Mutating a nanobody against type-5 uracil-DNA glycosylase

The target was a bacterial type-5 uracil-DNA glycosylase: MREKKSEALADHQPWAALQAEIVACRRCPRLVAWREAVAQQKVARFCDQLYWGRPVPGFGDVQARLWVIGLAPAAHGGNRTGRVFTGDPSGDWLFRALRRARFANQPISLHREDGLQLRDCYISAVMRCAPPQNRPTAAEAKTCLGYLRQELELLTQVRVILALDHNHMPWP

The starting nanobody, numbered sequentially along its chain, was: EVQLVESGGGLVQTGDSLRLSCAASGSISNLLYMAWFRQAPGKQRELVARVTDRGIIYYADFAKVRFTISRDTAKQTVYLQMSSLRPEDTAVYYCAVMTLAGNYWGQGTQVTVSS

Every structure and effect described here came from computational prediction, and none was confirmed by experiment.

The first mutant combined Y33→L and R50→A and, per the model, probably impaired recognition of the target severely. In the starting design, our template, Y33 in CDR1 lay against target L152 and hydrogen-bonded to the V158 backbone. R50 in CDR2 bonded to the backbone of target L152 and L155. Neither new side chain could make such bonds, which may be why no reliable complex emerged.

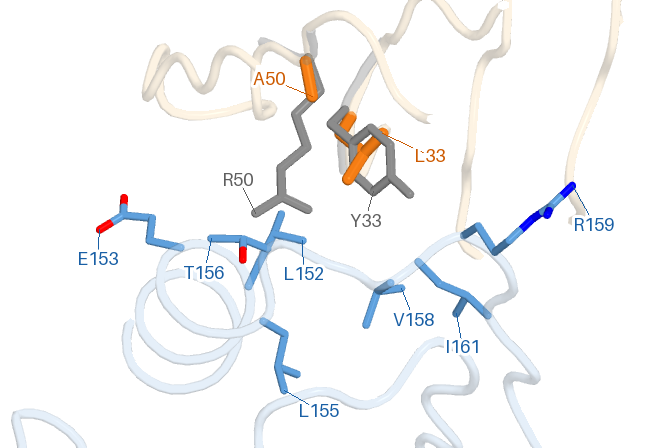
Y33→L and R50→A overlaid on the template's pose near target L152, L155 and V158, with old side chains gray, new ones orange and target residues blue. These views use one predicted model apiece and draw its polar contacts as dashes; the text counts only contacts that most of the models share.

Against the template, T99→G with N103→D was predicted to make a far poorer binder. In CDR3, T99 had only grazed target I161, while N103 hydrogen-bonded to its backbone. The mutant could not be placed with confidence, so added flexibility and added charge both remained suspects.

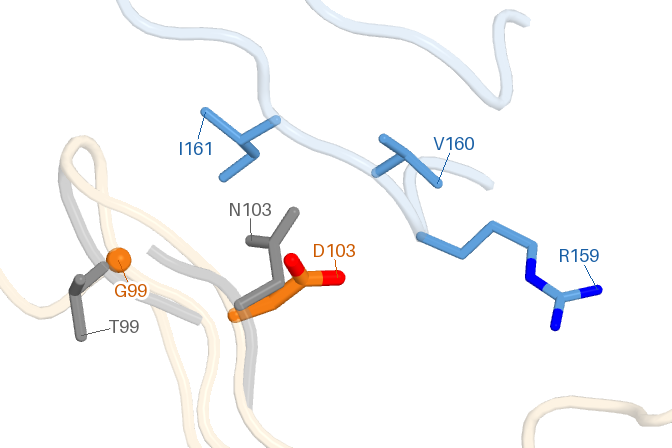
T99→G and N103→D overlaid on the template's pose beside target R159, V160 and I161.

All told, the mutant with R54→M, I56→E and N103→I was expected to bind much more weakly. Binder R54 had rested on target R149 despite their like charges, and binder I56 on E153. No dependable pose was found. Plausibly, glutamate repelled E153 or isoleucine disturbed the bond to I161.

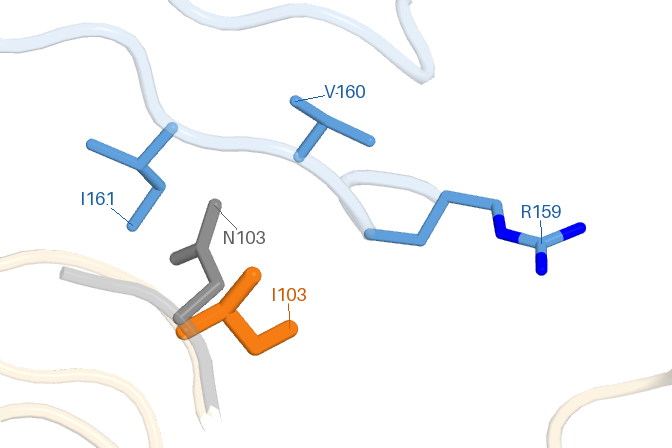
N103→I overlaid on the template's pose beside target R159, V160 and I161.

Between the template and a mutant carrying S29→Y, N30→G and T99→S, the better predicted binder was the mutant. Position 29 made no steady contact either way. G30 only brushed target W171, where N30 had packed, and S99 lightly touched I161 and A163. The gains lay elsewhere: binder Y33 and M98 now packed on I161, and Y33 bonded to the R159 backbone. The interface seemed to have resettled, though no single mutation could be credited. This became the template.

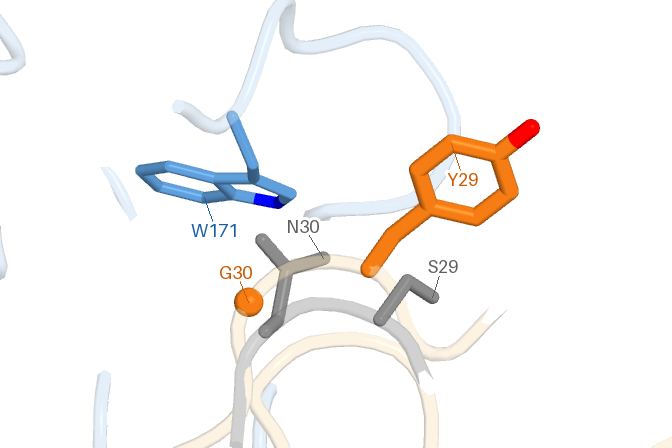
S29→Y and N30→G, shown with target W171.

With Y58→K and N103→T, the nanobody was computed to bind far less tightly than the template. Y58 in CDR2 had lain against target T156 and hydrogen-bonded to Q157, and N103 had held the I161 backbone. The new contacts were too uncertain to read, but a flexible, charged lysine would be a poor substitute for a flat ring.

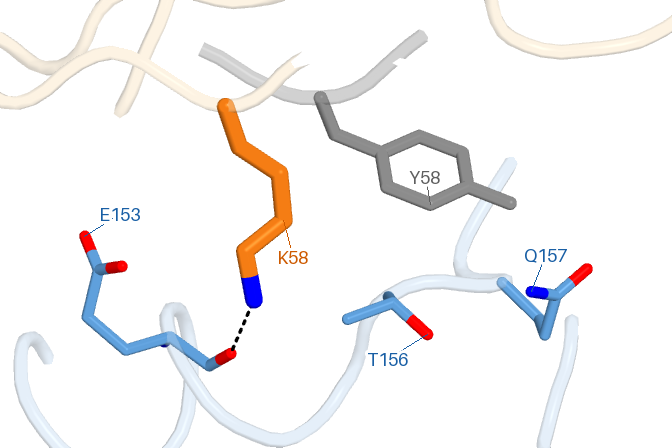
Y58→K near target E153, T156 and Q157.

When G30→F and R54→S were introduced, the modelled complex was much weaker, with no trustworthy pose. Binder G30 had skimmed target W171 and P172, where a phenyl ring may not have fitted. Serine was also probably too short to reproduce the packing of R54 on target R149.

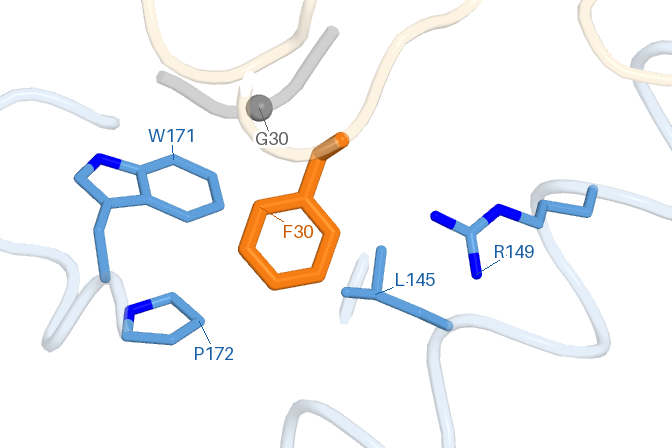
G30→F near target L145, R149, W171 and P172.

According to the model, R54→Q, Y58→K and N103→T together probably damaged recognition badly. Again no convincing complex formed. The last two mutations had already fared poorly as a pair, and removing the charge repulsion between binder R54 and target R149 did not rescue them.

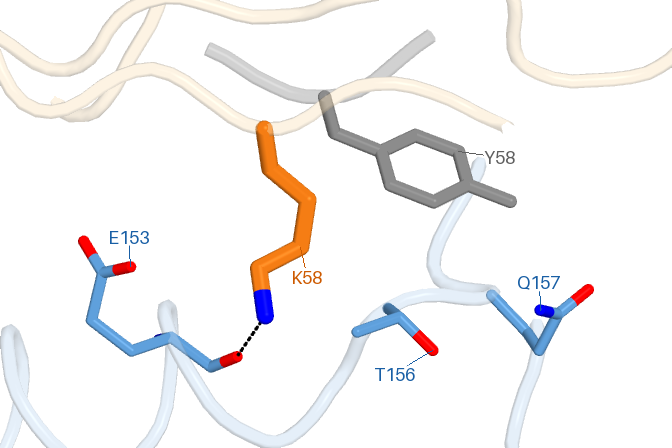
Y58→K with target E153, T156 and Q157 alongside.

Relative to the template, Y33→L, I56→L and L100→F were predicted to give a far poorer binder. L100 in CDR3 had nestled against target I69, V126 and W171, a hydrophobic patch that phenylalanine might have overfilled. Leucine also replaced the Y33 ring on target L152 and I161 and reshaped the contact with E153. Without a credible pose, these effects could not be separated.

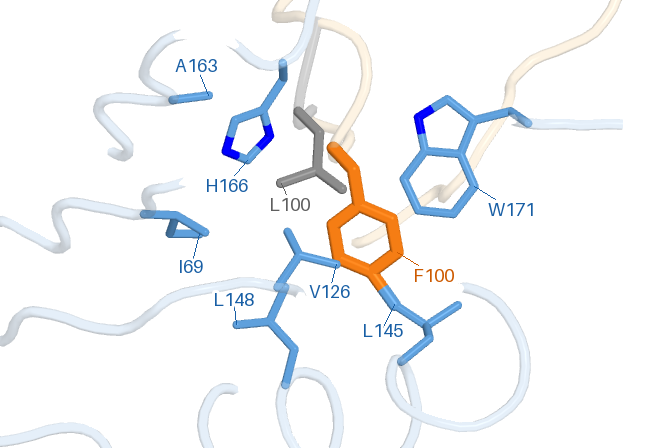
L100→F among target I69, V126, L145, L148 and W171.

Overall, the I56→H, L100→V and N103→I mutant was expected to bind much more weakly. It too lacked a reliable pose. Valine may have fallen short of the patch that L100 reached, although the changes beside target E153 and I161 could equally have been responsible.

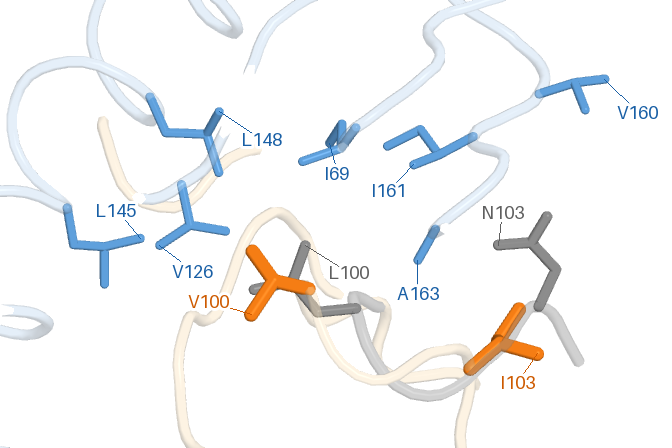
L100→V and N103→I near target I69, V126, V160 and I161.

Of the template and the mutant with Y58→N and S99→Y, the model favored the template. N58 still packed on target T156 but lost the hydrogen bond to Q157, perhaps for lack of reach, and Y99 made no steady contact. Binder Y33 also let go of R159 and I161, and R54 of R149. New packing by binder R50 on T156 and L100 on L145 apparently did not compensate.

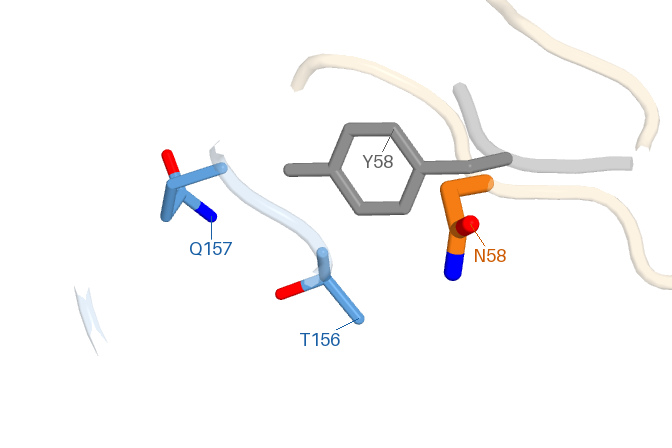
Y58→N beside target T156 and Q157.

The mutant pairing Y33→A with N103→T was predicted to bind more tightly than the template. A33 gave up the tyrosine's contacts and merely brushed target L152. T103, however, hydrogen-bonded to the backbone of both R159 and I161, where N103 had bonded only to I161. Binder M98 shifted from I161 to R159, and L32 loosened from I161.

A smaller residue at 33 may have let CDR3 settle along this stretch of target backbone. N103→T had appeared in two much weaker mutants, both with Y58→K, so either lysine was the problem there or threonine needed alanine as a partner. Both mutations were carried into the new template.

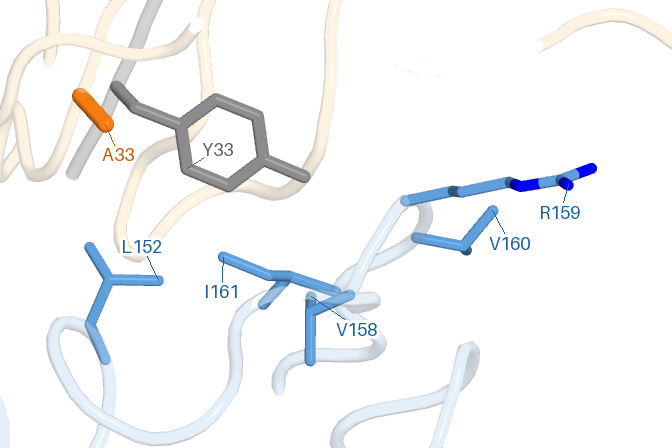
Y33→A near target L152, V158, R159 and I161.

Once L32→D, R54→Y and I56→N were introduced, the computed complex was far weaker. Binder L32 had lightly touched target W67, R149, L152 and I161, a largely greasy surface where aspartate found no steady contact, though binder L31 moved in. In this template R54 formed a salt bridge with target E153, which Y54 reduced to a hydrogen bond. N56 still packed on E153. The misplaced charge and the lost bridge were both plausible causes.

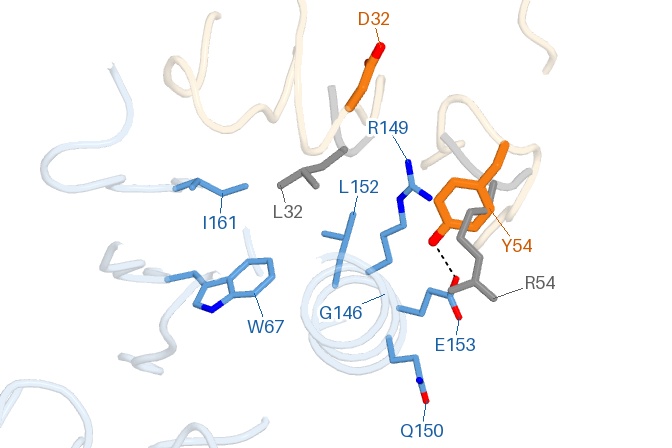
R54→Y and L32→D near target W67, R149, L152 and E153.

By the model's account, L32→M, R50→L and T52→L probably impaired recognition greatly, and the pose was unresolved. Binder L32 and T52 had made only light contacts around target L152. R50 had bonded to the L152 and L155 backbone, something leucine's side chain could no more do than alanine's.

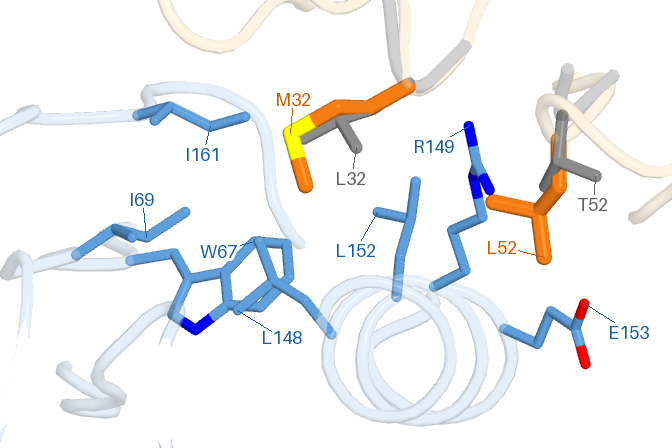
L32→M and T52→L overlaid on the template's pose near target W67, R149, L152 and E153.

Compared with the template, R54→D with I56→Y was predicted to leave a poorer binder. D54 still packed on target R149 and Y56 on E153, but the salt bridge to E153 disappeared. Aspartate might have seemed a natural partner for R149, yet no bridge replaced the lost one, which likely contributed to the decline.

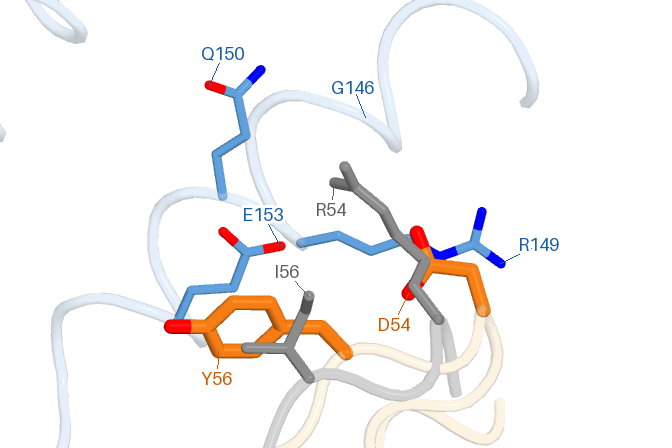
R54→D and I56→Y near target R149, Q150 and E153.

Taken together, A33→L, G102→F and T103→S were expected to weaken binding greatly. Binder A33 and G102 had sat in slight contact with target L152 and I161, respectively, and the larger residues may have crowded them. Serine kept a hydroxyl, but with no secure pose, the fate of the two bonds made by T103 was unknown.

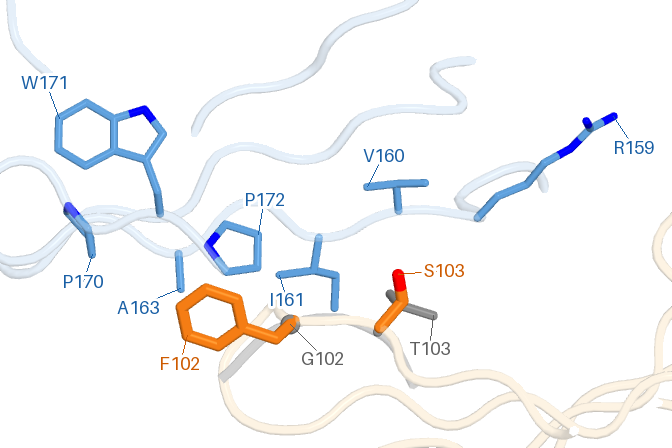
T103→S and G102→F overlaid on the template's pose near target R159, I161 and W171.

The best design overall therefore carried S29→Y, N30→G, Y33→A, T99→S and N103→T. It was predicted to bind far better than the start, with moderate confidence in its interface.

Its sequence was: EVQLVESGGGLVQTGDSLRLSCAASGSIYGLLAMAWFRQAPGKQRELVARVTDRGIIYYADFAKVRFTISRDTAKQTVYLQMSSLRPEDTAVYYCAVMSLAGTYWGQGTQVTVSS

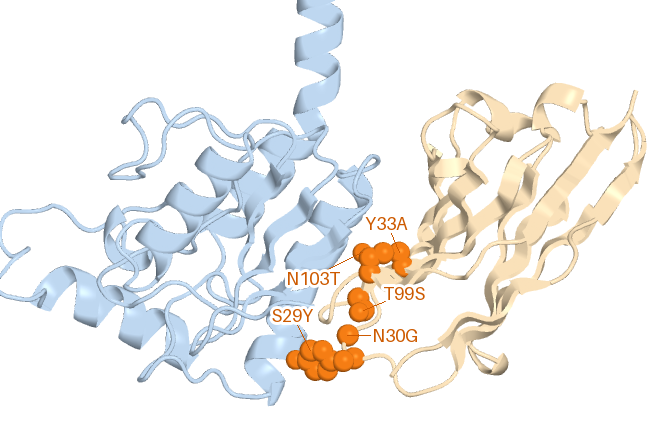
The whole final complex, with the target pale blue, the binder pale orange and side chains that differ from the start as orange spheres.

So what did this target want? The predictions favored a binder that gripped its exposed backbone, with arginine at 50 bonding to L152 and L155, and threonine at 103, alongside alanine at 33, bonding to R159 and I161. They favored complementary charges along the target's helix, with binder D53 facing R149 and R54 facing E153. Packing came from binder I56 on E153, Y58 on T156, and F37 and M98 on R159, while framework R45 added a backbone hydrogen bond to R159.

The predictions disfavored every mutant that put leucine at 33 or replaced R50, R54, I56, Y58 or L100. They also went against mutants with aspartate at 32 or bulky rings at 30, 99 or 102. Because the mutations always came in groups, these are cautions about combinations, and each residue's own share remains an inference.